# Mutating a nanobody against an ASCH domain-containing protein

The target is an ASCH domain-containing protein.

Target sequence: MDKLFKMHTFNIDKKWLDLIKSGEKKSEIRRYYLPLEGKKVGLMNNDTDKIELIITIGIILDLKELEPEDLELIFEEAKIDEEFKKYYPCNYLYTIKKVETVH

Starting nanobody, the binder, numbered sequentially: QVQLQESGGGSVQAGGSLRLSCVASGSDLGDYNVDWYRQAPGKQRELVAGILTRGIAKYGDFVKGRFTISRDNAKNTVYLQMDSLKPEDTAVYYCAASLMTGVNNDLEYWGHGTQVTVSS

Predicted starting complex, target first:
């Protein structure tokens, strides 16, 4: 019971959901650190309020600790555009190991 | 299909060192993110270290600078150098390789594990 209740969810826009679904977006960037390494997280579509994907988290990087050249590659691989970076605190990168549909 | 084989485990006194190897066959491990996990009896599996395809590495907080993950793509191998070992490090250590290609199409492979035992 508590393990199922403890599965974290991330709210996410459809455009990012679709990129994760296709495998083009391989990481998720968030403001806060949560200790989710190796754990499953539900991705909730902001338009429907339904969890549409379950992802398994790999390593989590503190982007403030990375060199600028590594950051540039990280943002490209995360599919984060320059407009998003202007308005959203990009502090932690959650690498994605696996993506599953919810049945 | 990728097959992963861990080696280098064994018994060591506290304060000692071991070097684990994860050797891949069937594909180029350089295309994969590789993680080391460990699981002690009665405990949940926990991330020890991970290394991205581009070489950026991250460690679990309990590692505290004692372990180093590295990859040698020419040998198709990822290593975990474990120094200053403690009895609390006793566990089965697994390597896992992952490549995200799309929903329900992602590739994930696990080794069979290697036992590490640290005596006080």
């Amino acid at each position: 019971m508590d393990k199922l209740f403890k599965m974290h969810t991330f709210n996410i826009d459809k455009k990012w959901l679709d990129l994760i679904k296709s495998g083009e977006k391989k990481s998720e960037i968030r403001r806060y650190y949560l200790p989710l390494e190796g754990k499953k997280v539900g991705l909730m579509n902001n338009d429907t309020d339904k969890i549409e994907l379950i992802i398994t988290i790999g390593i989590i990087l503190d982007l403030k600790e990375l060199e600028p050249e590594d950051l540039e590659l990280i943002f490209e691989e995360a599919k984060i555009d320059e407009e998003f970076k202007k308005y959203y605190p990009c502090n932690y990168l959650y690498t994605i190991k696996k993506v599953e549909t919810v049945h | 299909q990728v097959q992963l084989q861990e080696s280098g485990g064994g018994s060591v006194q506290a304060g000692g060192s071991l070097r684990l190897s994860c050797v891949a066959s069937g594909s180029d491990l350089g295309d994969y993110n590789v993680d080391w996990y460990r699981q002690a009896p009665g405990k949940q599996r926990e991330l020890v270290a991970g290394i991205l395809t581009r070489g950026i590495a991250k460690y679990g907080d309990f590692v505290k600078g004692r372990f180093t993950i590295s990859r040698d793509n020419a040998k198709n191998t990822v290593y975990l150098q474990m120094d200053s070992l403690k009895p609390e490090d006793t566990a089965v250590y697994y390597c896992a390789a992952s490549l995200m290609t799309g929903v329900n199409n992602d590739l994930e492979y696990w080794g069979h594990g290697t036992q590490v035992t640290v005596s006080s």

All structures and binding effects here are computed estimates that only experiments could confirm.

## CDR2 and CDR3 at the target's helices and strands

How is predicted binding affected by Arg54→Met, Met100→Glu and Asn104→Asp? Arg54 rests against the target's helical Leu73 and forms a salt bridge with Glu77. Met100 contacts target Ile20, Lys26, Ile96 and Val99, while Asn104 hydrogen-bonds to target Val99 and Thr101.

Result: It isn't, really, so the start remains the current lead. Met54 retains only Leu73, and Asp104 only the backbone bond to Val99. The binder's Glu100 keeps a backbone bond to target Lys26 and lies along Lys97 to Val99. Binder Asp35 also loses its salt bridge to target Lys97, suggesting that neither bridge is essential.

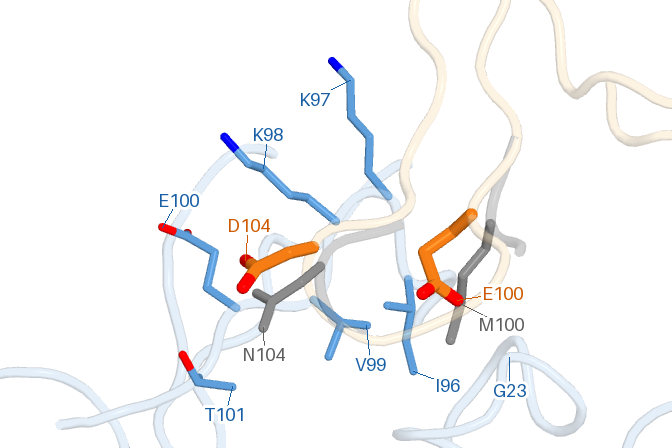
Met100→Glu and Asn104→Asp near target Lys97 to Thr101, with old side chains gray, new ones orange and target residues blue. Only one of the repeated predictions is pictured each time, with dashes for its possible hydrogen bonds; the description keeps to bonds found in a majority of the models.

What verdict do the predictions give Arg54→Thr, Gly102→His and Asp106→Ile? Arg54 meets target Leu73 and Glu77, Gly102 grazes target Lys21 to Gly23, and Asp106 leans on target Lys98 while hydrogen-bonding to Val99's backbone.

Result: Strongly unfavourable, with no reliable placement on the target. Isoleucine cannot make Asp106's side-chain hydrogen bond, which may contribute.

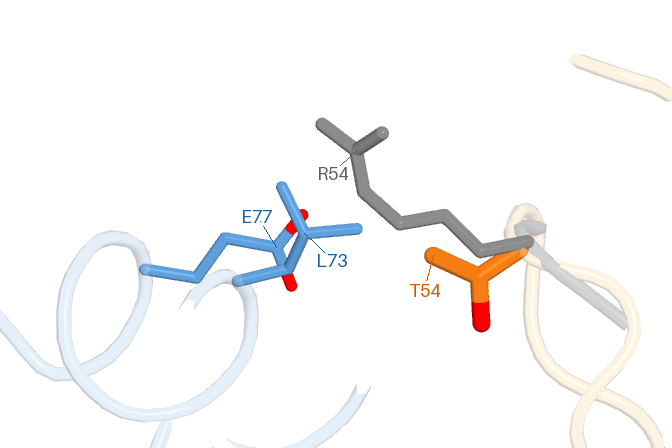
Arg54→Thr, overlaid on the current lead's pose, beside target Leu73 and Glu77.

What is the expected binding consequence of Arg54→Val, Val103→Asp and Asp106→Val? Besides the same contacts at 54 and 106, this involves Val103's backbone bond to target Lys21 and its packing against Lys21 and Val99 to Thr101.

Result: Decline, and a steep one, leaving the binding mode uncertain. Position 106 again loses its polar group, and Asp103 may put a negative charge too near target Glu100.

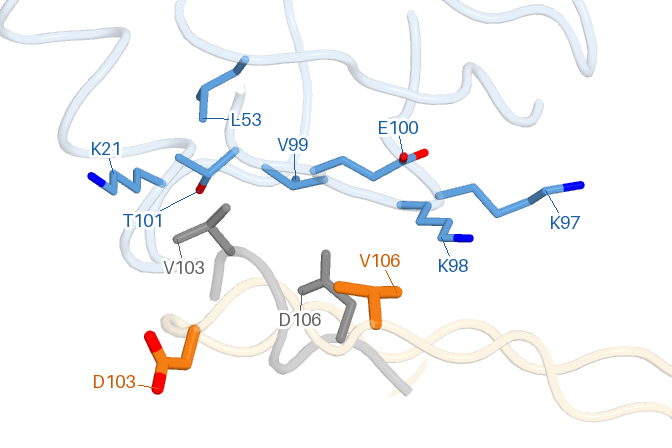
Val103→Asp and Asp106→Val near target Lys21 and Lys98 to Thr101.

What do Gly50→Asn, Ser98→Asp and Asp106→Asn do to predicted affinity? Gly50 brushes target Ile59, Ser98 lies against target Lys97, and Asp106 engages target Lys98 and Val99.

Result: They lower it, and no convincing complex emerges. Asparagine can still hydrogen-bond at 106, so crowding at 50 or the charge at 98 seems a likelier cause.

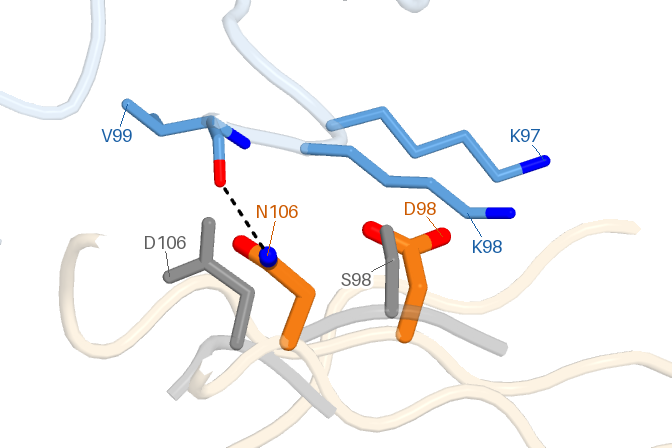
Asp106→Asn and Ser98→Asp beside target Lys97, Lys98 and Val99.

How is modelled binding affected by Arg54→Ala, Gly102→Thr and Asp106→Ser? The original residues meet the target at Leu73 and Glu77, at Lys21 to Gly23, and at Lys98 and Val99, respectively.

Result: Hardly at all, and the current lead stands. Ala54 only skims the helix, Thr102 settles against target Ser22, and Ser106 preserves both of aspartate's contacts. Position 106 appears to need hydrogen bonding more than charge.

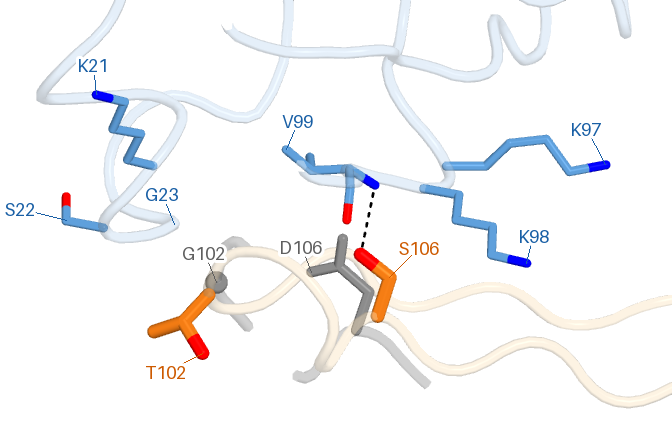
Asp106→Ser and Gly102→Thr near target Ser22, Lys98 and Val99.

What is the predicted verdict on Leu52→Met, Ser98→Thr and Met100→Arg? Leu52 covers target Ile59 and Thr95, Ser98 touches target Lys97, and Met100 sits among target Ile20, Lys26, Ile96 and Val99.

Result: Neutral; binding is flat and nothing is kept. Met52 adds target Ile74, Thr98 stays on Lys97, and Arg100 hydrogen-bonds to the backbone of target Ile20 and Lys25. These gains may offset the loss of the Lys26 bond and of Asp35's salt bridge.

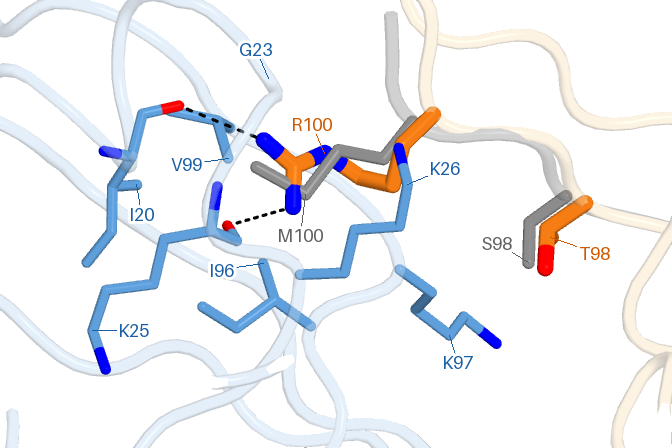
Met100→Arg and Ser98→Thr near target Ile20, Lys25, Ile96 and Lys97.

## Around target Lys97, Ile59 and Ser22

What binding consequence is computed for Asp35→Val, Arg54→Trp and Gly102→Gln? Asp35, in CDR1, pairs with target Lys97, Arg54 meets target Leu73 and Glu77, and Gly102 skirts target Ser22.

Result: Decline, without a dependable pose. Valine may be a poor neighbour for the lysine's charge, or tryptophan too bulky beside the helix.

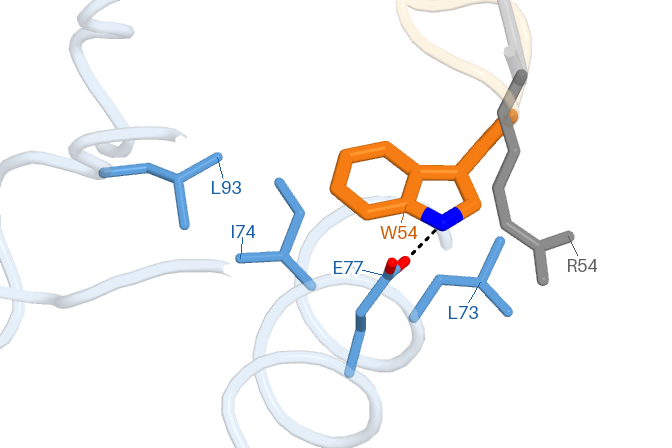
Arg54→Trp beside target Leu73, Ile74 and Glu77.

What does Gly102→Lys alone do to predicted affinity? The glycine makes only glancing contact with target Lys21, Ser22 and Gly23.

Result: Nothing meaningful, so glycine stays. Lys102 rests on target Ser22, as threonine did, which suggests room for a side chain but little to gain.

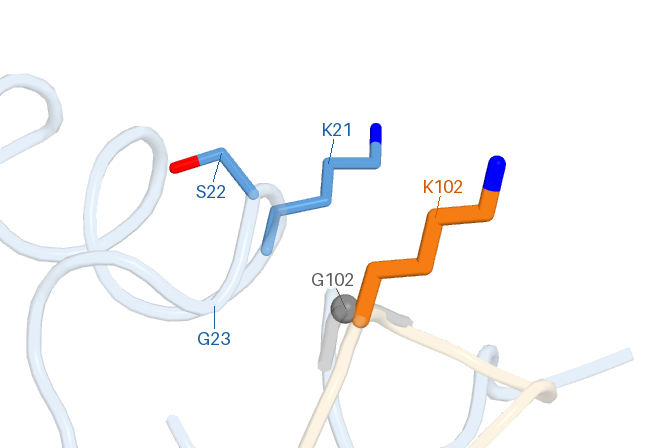
Gly102→Lys beside target Lys21, Ser22 and Gly23.

How is computed binding affected by Gly50→Ile, Lys58→Ile and Ser98→Glu? Gly50 just reaches target Ile59. Lys58 lies across target Ile59 and Leu61 and hydrogen-bonds to Ile60's backbone, while Ser98 touches target Lys97.

Result: Very negatively, with no trustworthy pose. As in an earlier mutant, a side chain at 50 accompanies an acid at 98, so their effects cannot be separated.

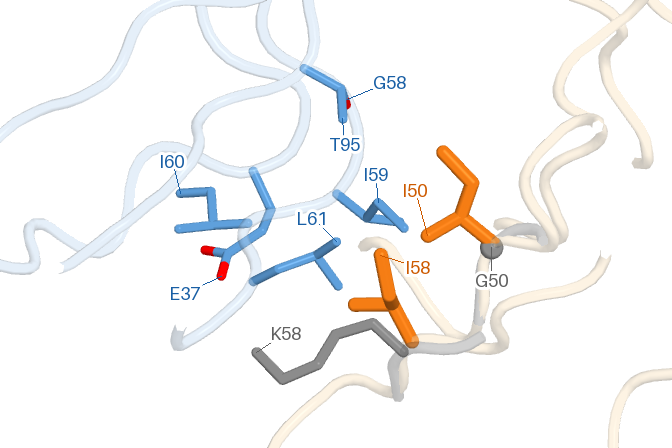
Lys58→Ile and Gly50→Ile, overlaid on the current lead's pose, near target Ile59, Ile60 and Leu61.

What verdict does modelling give Asp35→Tyr by itself? The aspartate forms a salt bridge with target Lys97.

Result: Strongly unfavourable; the nanobody finds no clear position on the target. Other mutants lose this bridge harmlessly while retaining aspartate, so the ring's bulk or the missing negative charge is a likelier cause than the broken contact itself.

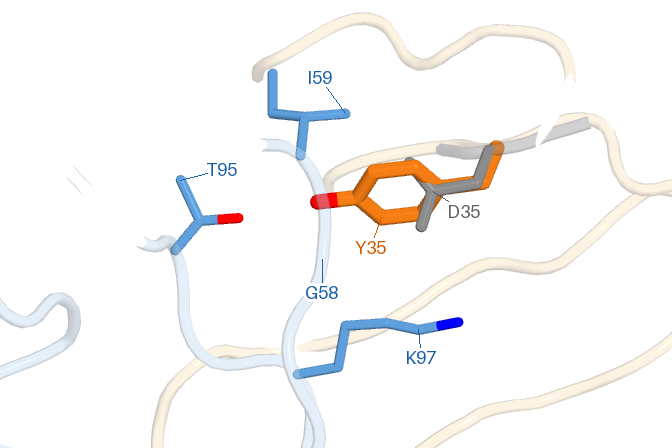
Asp35→Tyr, overlaid on the current lead's pose, near target Ile59, Thr95 and Lys97.

What is predicted for binding with Asp35→Ser, Gly50→Leu and Ser98→Lys? Asp35 and Ser98 both contact target Lys97, and Gly50 lies close to target Ile59.

Result: Decline, a large one, with the pose unresolved. Removing an acid and adding a lysine beside target Lys97 could cause repulsion, and Leu50 may crowd the interface.

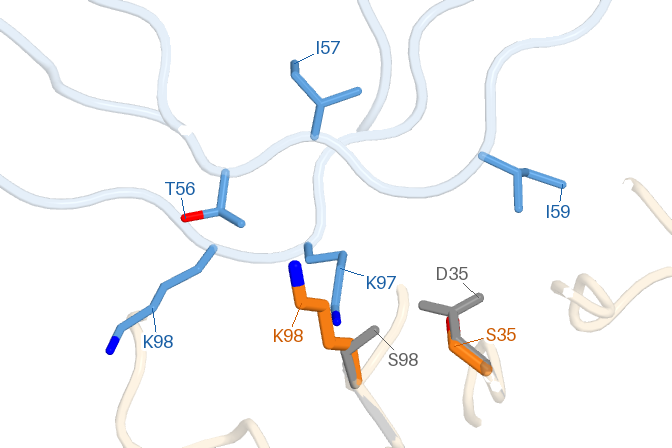
Ser98→Lys and Asp35→Ser, overlaid on the current lead's pose, near target Ile59, Lys97 and Lys98.

What do Gly50→Leu, Gly102→Ser and Val103→Ile do to expected affinity? The glycines lightly touch target Ile59 and Lys21 to Gly23, respectively. Val103 bonds to target Lys21 through its backbone and packs against Val99 to Thr101.

Result: They lower it sharply, and no credible complex forms. Since 102 tolerates larger residues than serine, added bulk at 50 or 103 is the more plausible cause.

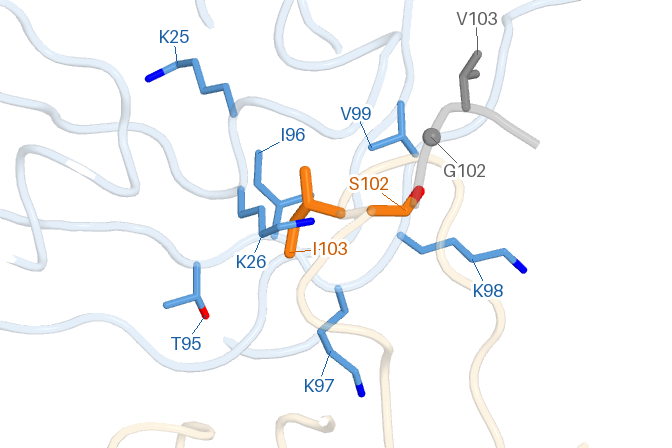
Val103→Ile and Gly102→Ser, overlaid on the current lead's pose, near target Lys26 and Ile96 to Val99.

## CDR3 and its neighbours along target Lys21 to Lys26 and Lys97 to Thr101

How is predicted binding affected by the binder mutation Thr101→Val? This threonine makes only faint contact with target Ser22 and Gly23.

Result: Positively, and this mutant becomes the current lead. Val101 replaces a hydroxyl with a methyl and adds just a light touch on target Lys26. The contacts do not explain the gain.

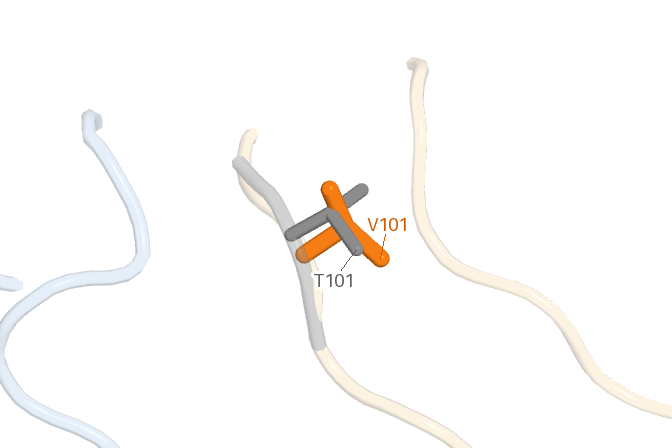
Binder Thr101→Val, with no target residue near enough to be drawn.

What is the computed verdict on Met100→Pro? Methionine packs against target Ile20, Lys26, Ile96 and Val99, and its backbone hydrogen-bonds to Lys26.

Result: Unfavourable; binding goes down. Pro100 keeps the hydrogen bond but none of the packing. The lost contact probably matters, and proline's rigid ring may also constrain the loop.

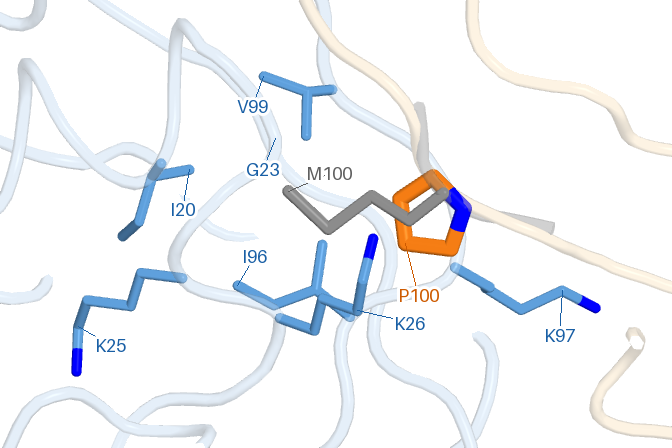
Met100→Pro near target Ile20, Lys26, Ile96 and Val99.

What is the modelled binding consequence of Lys58→Gly, Val103→Ala and Asp106→Asn? Lys58 engages target Ile59 to Leu61, Val103 touches target Lys21 and Val99 to Thr101, and Asp106 holds target Lys98 and Val99.

Result: Improvement, a large one, and all three join the current lead. Gly58 has little contact left, Ala103 keeps only its packing and backbone bond with Lys21, and Asn106 preserves aspartate's contacts. Binder Leu47 gains target Gly38 and Gly58, and Met100 gains target Gly23. Smaller side chains may let the surfaces settle together, though no single mutation can be credited.

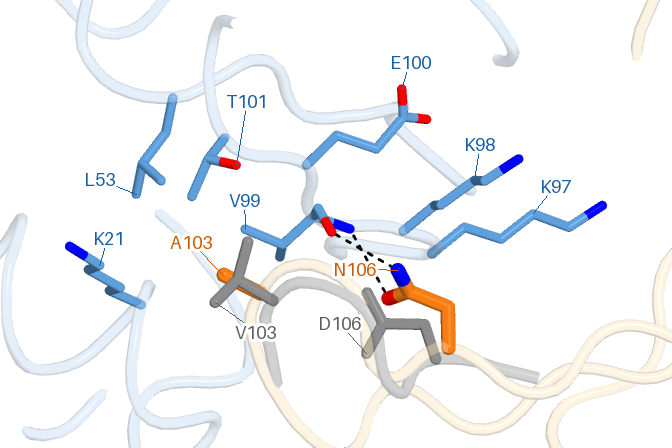
Val103→Ala and Asp106→Asn near target Lys21 and Lys98 to Thr101.

What do Asp31→Ile, Ser98→Tyr and Met100→Val do to predicted affinity? Asp31 has no lasting target contact, and Ser98 touches target Lys97. Met100 now contacts target Gly23, Lys26 and Ile96 to Val99.

Result: They raise it, making a new current lead. Ile31 remains uninvolved, Tyr98 lies against Lys97, and Val100 keeps the Lys26 backbone bond while packing on Lys97 to Val99. Binder Leu47 trades the two target glycines for Ile59, Ile56 reaches target Leu66, and Asp35's salt bridge disappears. An aromatic ring may suit the lysine's long hydrocarbon stem, but its contribution is not isolated.

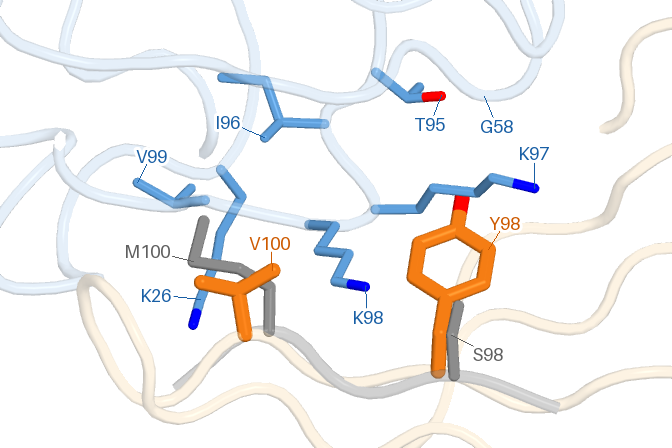
Met100→Val and Ser98→Tyr near target Lys26 and Lys97 to Val99.

How is expected binding affected by Val100→Ile? The valine bonds to target Lys26 through its backbone and rests on Lys97 to Val99.

Result: Negatively, so valine stays. Ile100 retains every contact and adds target Ile96, so the contacts do not account for the drop. Longer residues fit here in earlier designs, which argues against a simple size limit.

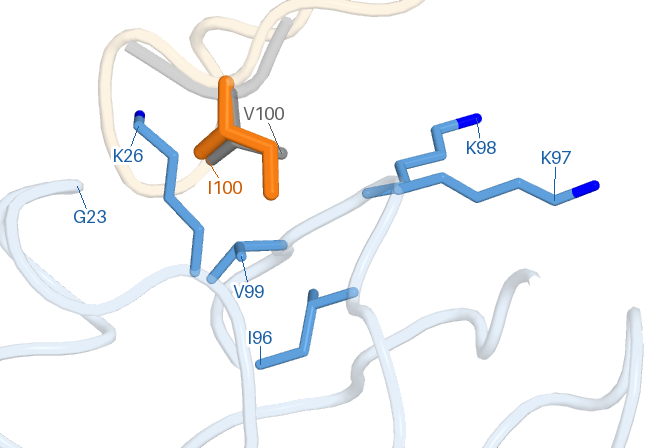
Val100→Ile near target Lys26 and Ile96 to Val99.

What verdict do the predictions give Ala103→Glu, Asn104→Leu and Asn106→Tyr? Ala103 bonds to target Lys21, Asn104 to target Val99 and Thr101, and Asn106 to Val99 while leaning on Lys98.

Result: Strongly unfavourable. Glu103's backbone bond shifts to target Ser22 and Leu104's to Lys21, while Tyr106 bonds to Lys98. The hydrogen bonds to target Val99, Thr101 and Lys26 vanish. CDR3 appears to slip out of register, and a restored Asp35 salt bridge does not compensate.

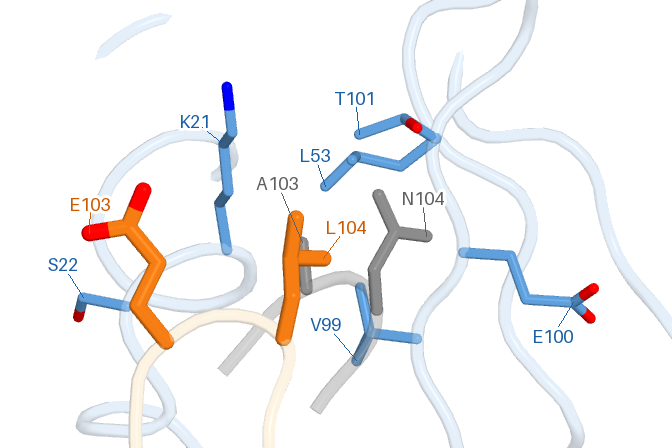
Asn104→Leu and Ala103→Glu near target Lys21, Ser22, Val99 and Thr101.

What is the predicted binding consequence of Leu52→Arg, Ile56→Phe and Asn104→Gly? Leu52 covers target Ile59, Ile56 sits against target Leu66, Asp70 and Ile74, and Asn104 hydrogen-bonds to target Val99 and Thr101.

Result: Decline, and a large one. Arg52 keeps Ile59 and gains a salt bridge to target Glu77, Phe56 exchanges Leu66 for Leu61, and Gly104 keeps only the Val99 backbone bond. Charge beside hydrophobic Ile59, a bulkier 56 or a floppier CDR3 could each be responsible. Losing Thr101 alone is a weaker explanation, since the Asp104 mutant tolerated that.

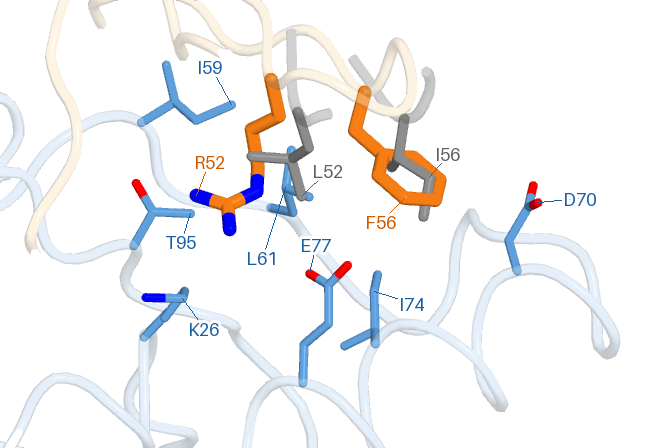
Ile56→Phe and Leu52→Arg near target Ile59, Leu61, Ile74 and Glu77.

## What this target wants from a binder

The best design carries Asp31→Ile, Lys58→Gly, Ser98→Tyr, Met100→Val, Thr101→Val, Val103→Ala and Asp106→Asn. It is predicted to bind far better than the start, with a confidently modelled interface.

Its sequence: QVQLQESGGGSVQAGGSLRLSCVASGSDLGIYNVDWYRQAPGKQRELVAGILTRGIAGYGDFVKGRFTISRDNAKNTVYLQMDSLKPEDTAVYYCAAYLVVGANNNLEYWGHGTQVTVSS

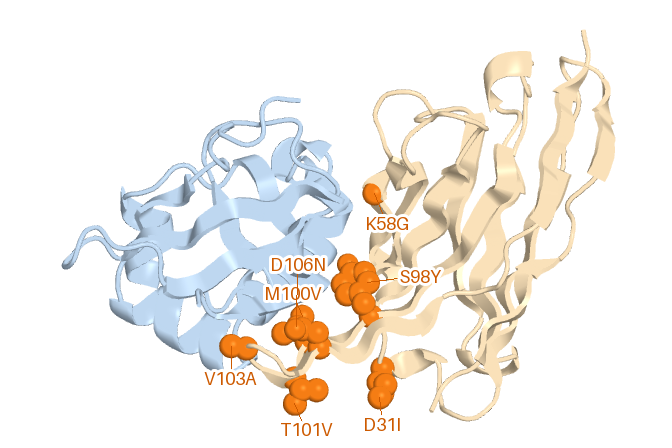
The whole final complex, with the target pale blue, the binder pale orange and side chains that differ from the start as orange spheres.

The predictions favour a CDR3 held along the target's Lys97 to Thr101 strand by hydrogen bonds. Binder Asn104 and Asn106 both bond to target Val99, and small polar side chains suit these positions. The backbones of binder Val100 and Ala103 secure target Lys26 and Lys21. Valine is preferred to isoleucine at 100 and to threonine at 101, while alanine at 103 and glycine at 58 belong to the largest gain.

Target Lys97 takes a hydrogen bond from binder Tyr37 and packing from Tyr98. Binder Leu47 and Leu52 cover target Ile59, and Ile56 meets target Leu66 and Ile74, so aliphatic side chains are favoured there. Binder Lys64 pairs with target Glu65. Arg54 rests on target Leu73, but its salt bridge appears dispensable.

The predictions favour keeping Asp35, even without its salt bridge, and disfavour tyrosine at 35 and proline at 100. Any side chain at 50, a charge at 98, anything larger than valine at 103 and hydrophobic residues at 106 also look best avoided, although these appear only in mutants with several changes.